# A nanobody against an HMA domain-containing protein from Solitalea

The starting design is a 114-residue nanobody that lies across the target's strands and adjoining loops, using its three CDR loops and part of its framework. All structures and binding effects here come from computation, and experiments might show otherwise.

Target: MSTLLQNRTIHIFKTNIHDQPDVNAIASALNNLPGILKWNVAIDDCDKILRIESTQTEPDEYIDLVKTLGYSCEELTF

Starting nanobody: QVQLVETGGGLVQPGGSLRLSCTASGFTSDDDLMTWYRQAPGKQRELVAVIILENDKTNYTDSVRGRFTISRDNTKNMVYLQMNSLKPEDTAVYYCNVFGDDSWGQGTQVTVSS

Predicted starting complex, target first:
Amino acid sequence: MSTLLQNRTIHIFKTNIHDQPDVNAIASALNNLPGILKWNVAIDDCDKILRIESTQTEPDEYIDLVKTLGYSCEELTF
Amino acid sequence: QVQLVETGGGLVQPGGSLRLSCTASGFTSDDDLMTWYRQAPGKQRELVAVIILENDKTNYTDSVRGRFTISRDNTKNMVYLQMNSLKPEDTAVYYCNVFGDDSWGQGTQVTVSS
């Protein structure tokens, strides 16, 4: 195992991922992407926040993927 | 299992200030995003503020930006929400949470009333 620090970026998005079936639909796409360490969606809030922990610093791939699956996706920038 | 205790709520006049505190225990090295949420009567819980534990970067929902400040004490398991320039629409029960965790504390009531 590496002892080096890895850069990890937390990406946070407002979405319209409404319920568990919607979460399941994006899971098959997200779980296949290299570089994603962890992700989850808070479907119980009004913003449907998607959180992705990733080794990538740019969110564009994730935004494009979620939009391609038919959901809205806007990054909350830090 | 994460355990959360929120304190610091109360009754204040519009324009007043409160500081909320959150004591968190039981989270792991995989937990990296602490949040404040609020829930007004008859509404869904909504995100207020987030802090990334790795680097203390923060963000806020638009309705509180510039008025609320999330922070934490690195030497303690404490997360804070400083609320300034409070408005009646900020009236809600406020909860802290580790993002994505199903366990919620009792929350702390904030009431802003003239």

Numbering is sequential along each chain rather than by an antibody scheme.

In CDR1, Asp30 makes a backbone hydrogen bond to target Lys38, Asp32 forms a salt bridge with target Arg51, and Leu33 rests on target Ile12 and Arg51. CDR2 gathers around target Phe78, while Phe99 of CDR3 lies on the strands. The framework meets target Asp45, Cys46 and Ile49.

Every edit is to the nanobody. Each mutant is made from, and compared with, the incumbent, the best design so far.

## The CDR loops at the strand face and tail

What do Asp31Gly and Asp32Ser do in CDR1?

Prediction: The mutant ranks worse, and its placement is uncertain. Asp31 has no steady target contact to lose, but serine cannot replace Asp32's salt bridge to target Arg51. Glycine may also loosen the loop.

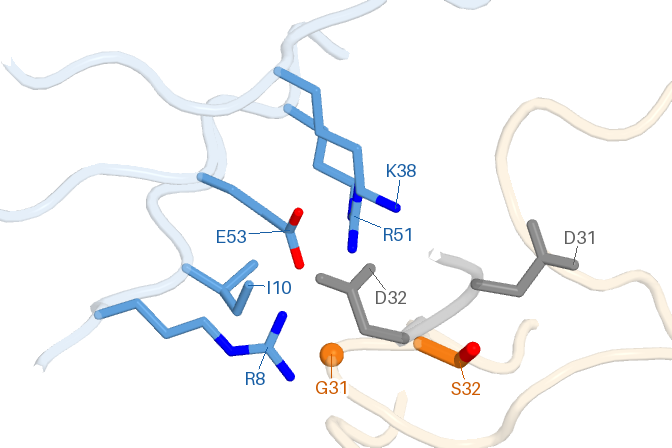
Asp31Gly and Asp32Ser near target Lys38, Arg51 and Glu53, with old side chains gray, new ones orange and target residues blue. Dashes in these pictures mark polar contacts in a single prediction; the text counts only contacts that most of the models share.

How does Phe99Pro fare in CDR3?

Prediction: Predicted binding is weaker, with no reliable pose. Phe99 covers target Asn40, Ala42, Ile49 and Arg51, and proline's small ring probably leaves much of that surface bare.

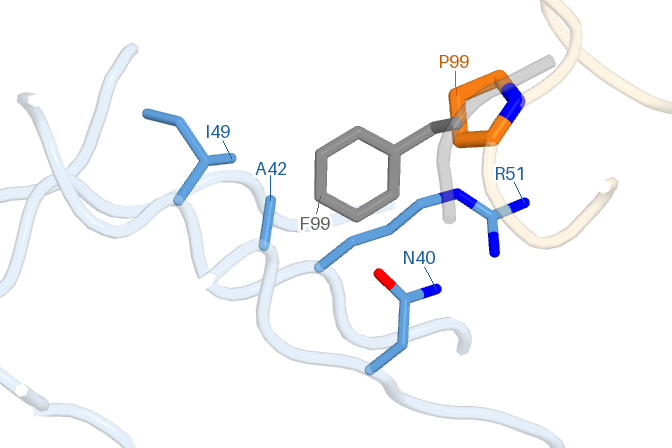
Phe99Pro beside target Asn40, Ala42, Ile49 and Arg51.

What if Asn59Trp in CDR2 accompanies Phe99Pro?

Prediction: This is a poorer predicted binder, and it finds no clear position. Asn59 hydrogen-bonds to the backbone of target Thr77 and touches Phe78. Since Phe99Pro already ranks worse alone, the tryptophan's own effect is unclear.

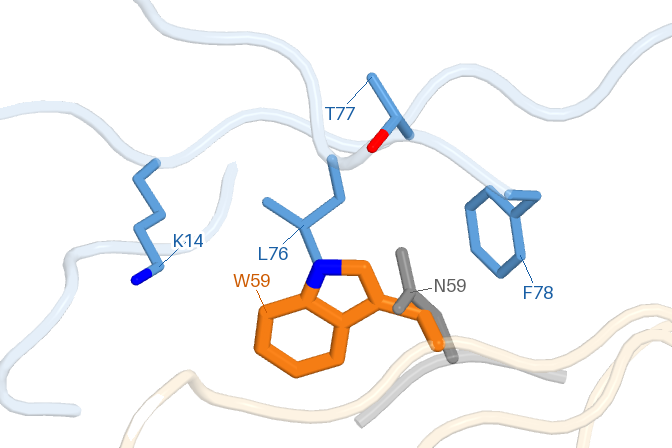
Asn59Trp near target Lys14, Leu76, Thr77 and Phe78.

What happens with Phe99Val?

Prediction: It ranks worse, again without a dependable pose. Valine is hydrophobic, but likely too short to span the patch from target Asn40 to Arg51 as phenylalanine does.

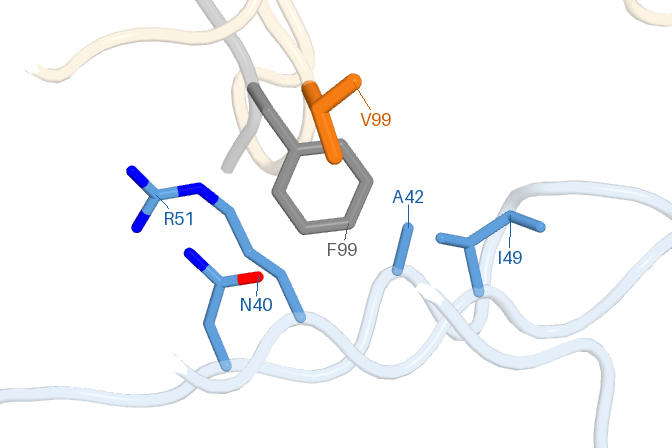
Phe99Val beside target Asn40, Ala42, Ile49 and Arg51.

How do Asp32Asn in CDR1 and Lys57Arg in CDR2 compare with the incumbent?

Prediction: The pair gives weaker predicted binding and an unresolved placement. Lys57 only grazes target Phe78, and arginine keeps its charge. Asparagine removes the charge that pairs with target Arg51, a plausible but unisolated cause.

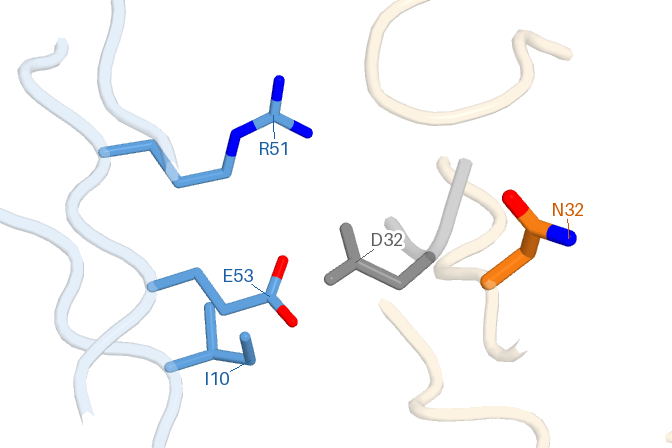
Asp32Asn near target Ile10, Arg51 and Glu53.

What does Asp32Glu do on its own?

Prediction: The mutant ranks worse, and its pose is doubtful. Asp32 sits between the attraction of target Arg51 and the like charge of Glu53. A longer acid may fit that balance poorly.

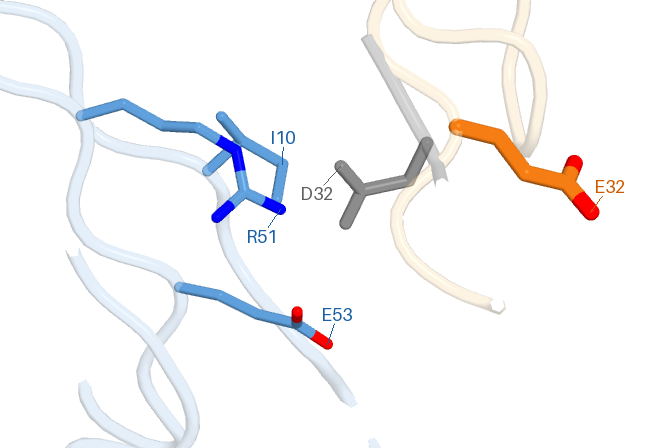
Asp32Glu, laid onto the earlier design's pose, near target Ile10, Arg51 and Glu53.

Where does Asp31Ala rank?

Prediction: It ranks about the same, so the incumbent stays. Neither residue holds a steady target contact, and neighboring Asp30 loses its bond to target Lys38 at no evident cost. This tolerance points toward Asp32Ser as the trouble in the first mutant, though glycine is not cleared.

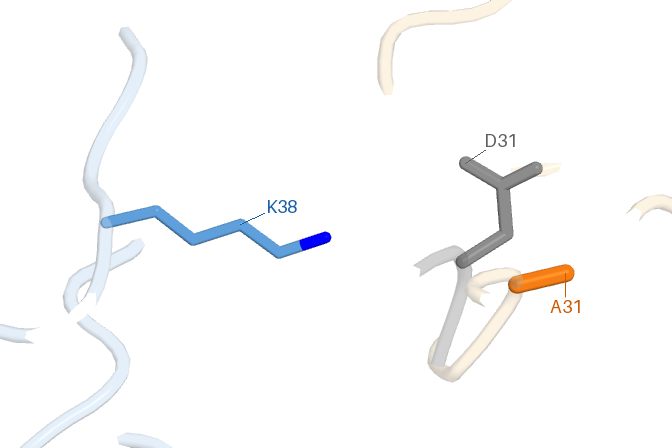
Asp31Ala shown with target Lys38.

## The hydrophobic patch and its edges

What follows from Asp30Tyr in CDR1 with Ile52Tyr in CDR2?

Prediction: A poorer predicted binder results, with no trustworthy pose. The nanobody's Ile52 nestles against target Ile10 and Phe78, where tyrosine may be too bulky. Asp30's bond to target Lys38 could also be disturbed.

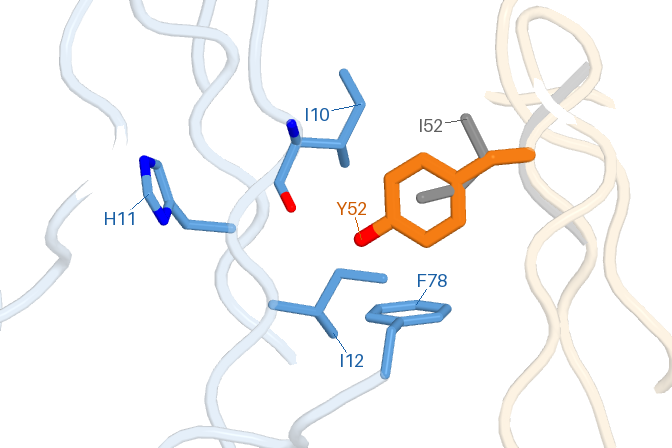
Ile52Tyr, laid onto the earlier design's pose, near target Ile10, Ile12 and Phe78.

How does Leu33Asp fare in CDR1?

Prediction: It ranks worse and cannot be placed reliably. Leu33 leans on target Ile12 and Arg51. An acid might pair with the arginine, but probably makes a poor neighbor for the nonpolar isoleucine.

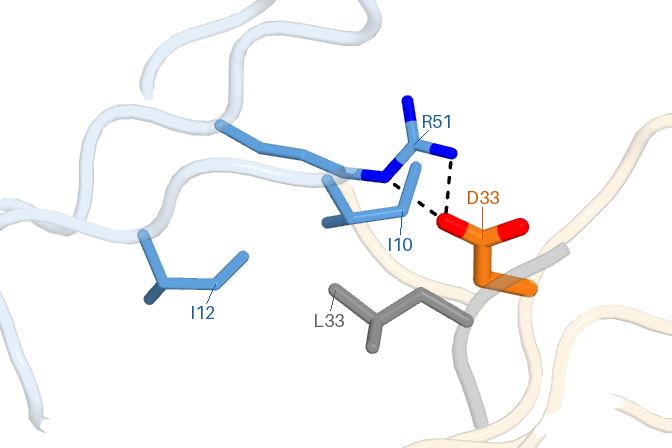
Leu33Asp beside target Ile10, Ile12 and Arg51.

What about Asp32Met with Lys57Asn?

Prediction: Predicted binding is weaker, and the pose is unsettled. Methionine cannot form the salt bridge to target Arg51, while asparagine alters a marginal contact with target Phe78. The lost charge pair seems the likelier cause.

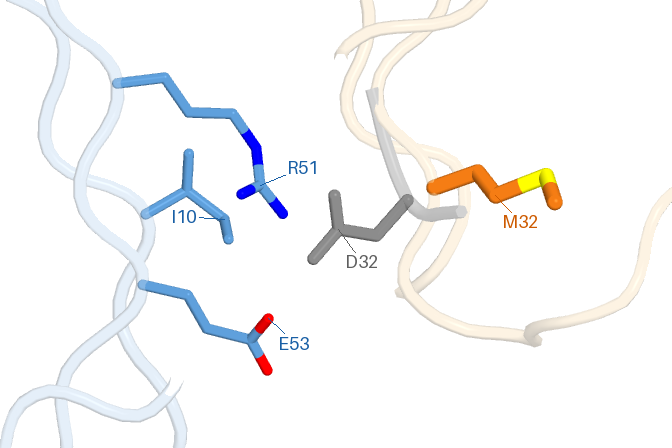
Asp32Met, laid onto the earlier design's pose, near target Ile10, Arg51 and Glu53.

What do Ile52Leu and Lys57Arg do in CDR2?

Prediction: The mutant ranks worse, with an uncertain placement. Both edits are conservative, and the contacts offer no clear explanation. Leucine's different branching may fit target Ile10 and Phe78 less well, but arginine could also contribute.

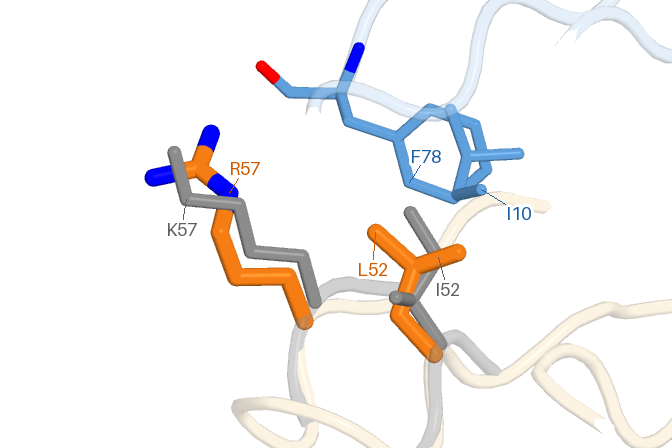
Ile52Leu and Lys57Arg near target Ile10 and Phe78.

## CDR3 on the strands, CDR2 at the tail

What happens when Phe99Pro is paired with Gly100Trp?

Prediction: This mutant ranks better and becomes the incumbent. Gly100 only brushes target Asn40, whereas Trp100 spreads over target Lys38, Trp39, Asn40, Arg51, Ile52 and Glu53. Pro99 makes a backbone hydrogen bond to target Asn40 and touches Arg51.

Elsewhere, Asp32 loses its salt bridge to target Arg51, Leu33 shifts from target Ile12 and Arg51 to Ile10, and framework Glu46 meets target Cys46. Because proline alone ranks worse, the gain appears to need the tryptophan, perhaps with proline positioning it.

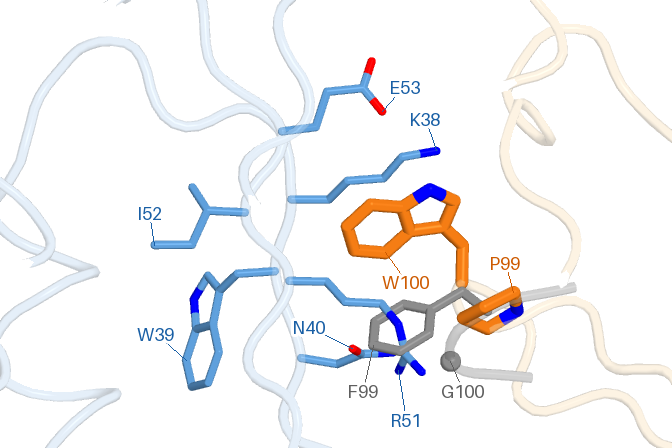
Phe99Pro and Gly100Trp, with the old binder laid onto the new pose, near target Lys38, Trp39, Asn40, Arg51 and Glu53.

How does Asn59Trp fare on this incumbent?

Prediction: Predicted binding is stronger, and the edit is carried forward. Trp59 gives up asparagine's hydrogen bond to target Thr77 but lies against Lys14, Leu76 and Phe78. The broader packing seems to outweigh both that loss and the lost contact between the nanobody's Ile52 and target Ile10. The earlier mutant with this edit probably suffered from having Pro99 without Trp100.

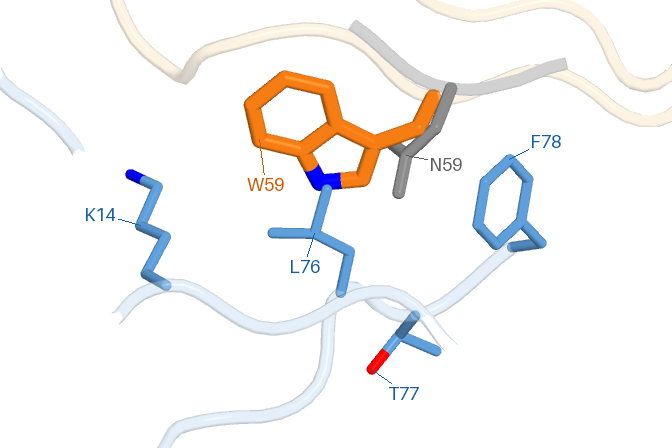
Asn59Trp beside target Lys14, Leu76, Thr77 and Phe78.

What does Pro99Gln do?

Prediction: It ranks far worse. Gln99 lacks proline's backbone bond to target Asn40 and only skims Arg51, and Asp30 loses its bond to target Lys38. Proline's rigidity may be what shapes the loop around Trp100.

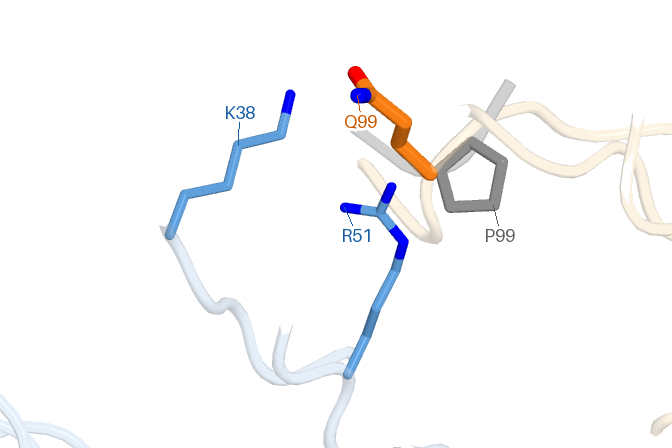
Pro99Gln near target Lys38 and Arg51.

## The surroundings of Arg51 and Phe78

How do Asp32Phe and Trp100Thr compare with the incumbent?

Prediction: They make a far poorer predicted binder, with no credible pose. In the incumbent, Asp32 pairs with target Arg8 and touches Ile10, and phenylalanine cannot keep that salt bridge. Threonine is much too small to cover Trp100's footprint. Either loss could be responsible.

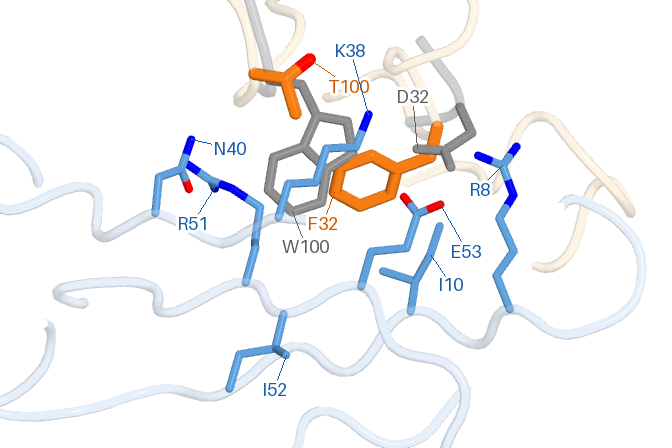
Asp32Phe and Trp100Thr, laid onto the earlier design's pose, near target Arg8, Ile10, Lys38, Asn40, Arg51 and Glu53.

What do Asp32Asn and Thr35Asp do in CDR1?

Prediction: The mutant ranks far better and takes over as incumbent. Asn32 gives up the salt bridge to target Arg8, stays against Ile10, and hydrogen-bonds to Glu53, whose charge aspartate shared. Thr35 has no steady contact, but Asp35 forms a salt bridge with target Arg51.

Neither edit is isolated. Asp32Asn belongs to a worse-ranking mutant of the starting design, where it removes Arg51's acidic partner. Here Asp35 supplies one, which may explain the difference.

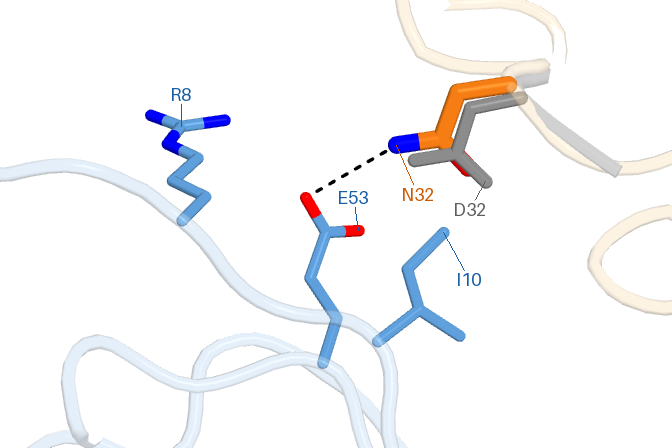
Asp32Asn near target Arg8, Ile10 and Glu53.

What is the effect of Trp59Gln?

Prediction: Predicted binding is weaker. Gln59 hydrogen-bonds to the backbone of target Leu76 and still touches Leu76 and Phe78, but no longer reaches Lys14. The nanobody's Val50 and Ile52 leave target Phe78 for Ile12 and Ile10, respectively, and Leu33 loses target Ile12. Even with a new bond from framework Arg65 to target Thr77, this arrangement apparently falls short of the aromatic packing.

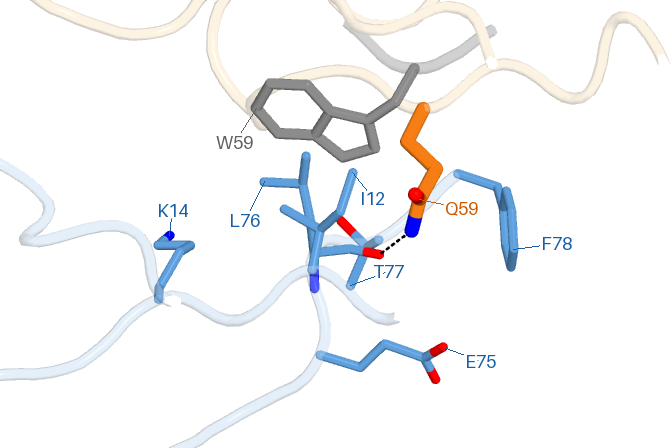
Trp59Gln near target Ile12, Lys14, Leu76, Thr77 and Phe78.

## What this target wants

The best design carries Asp32Asn, Thr35Asp, Asn59Trp, Phe99Pro and Gly100Trp. It ranks far better than the start, and its interface is predicted with confidence.

Final nanobody: QVQLVETGGGLVQPGGSLRLSCTASGFTSDDNLMDWYRQAPGKQRELVAVIILENDKTWYTDSVRGRFTISRDNTKNMVYLQMNSLKPEDTAVYYCNVPWDDSWGQGTQVTVSS

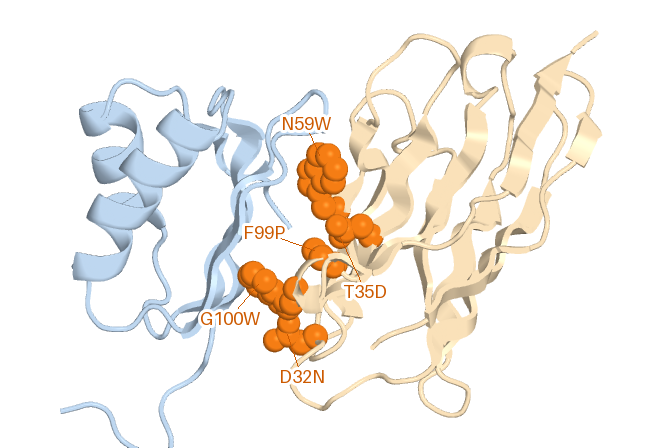
The final complex, with the target pale blue, the binder pale orange and the side chains that differ from the start as orange spheres.

The predictions favor a large aromatic side chain on the target's strands, best supplied by Trp100 with rigid Pro99 beside it. They favor a second tryptophan at nanobody position 59, joining Val50, Ile52 and Lys57 around target Phe78. In CDR1, they favor an acid at 35 for target Arg51, together with a neutral amide at 32 for target Glu53, and nonpolar Leu33 against target Ile10 and Ile12. The framework contacts with target Asp45, Cys46 and Ile49 persist but are untested, while position 31 tolerates alanine.

The predictions disfavor shrinking Phe99 without adding Trp100, glutamine in place of Pro99 or Trp59, and an acid at 33. Replacing Asp32 with no other acid available for target Arg51 also fares poorly, as do both mutants that alter the nanobody's Ile52, though each carries a second edit.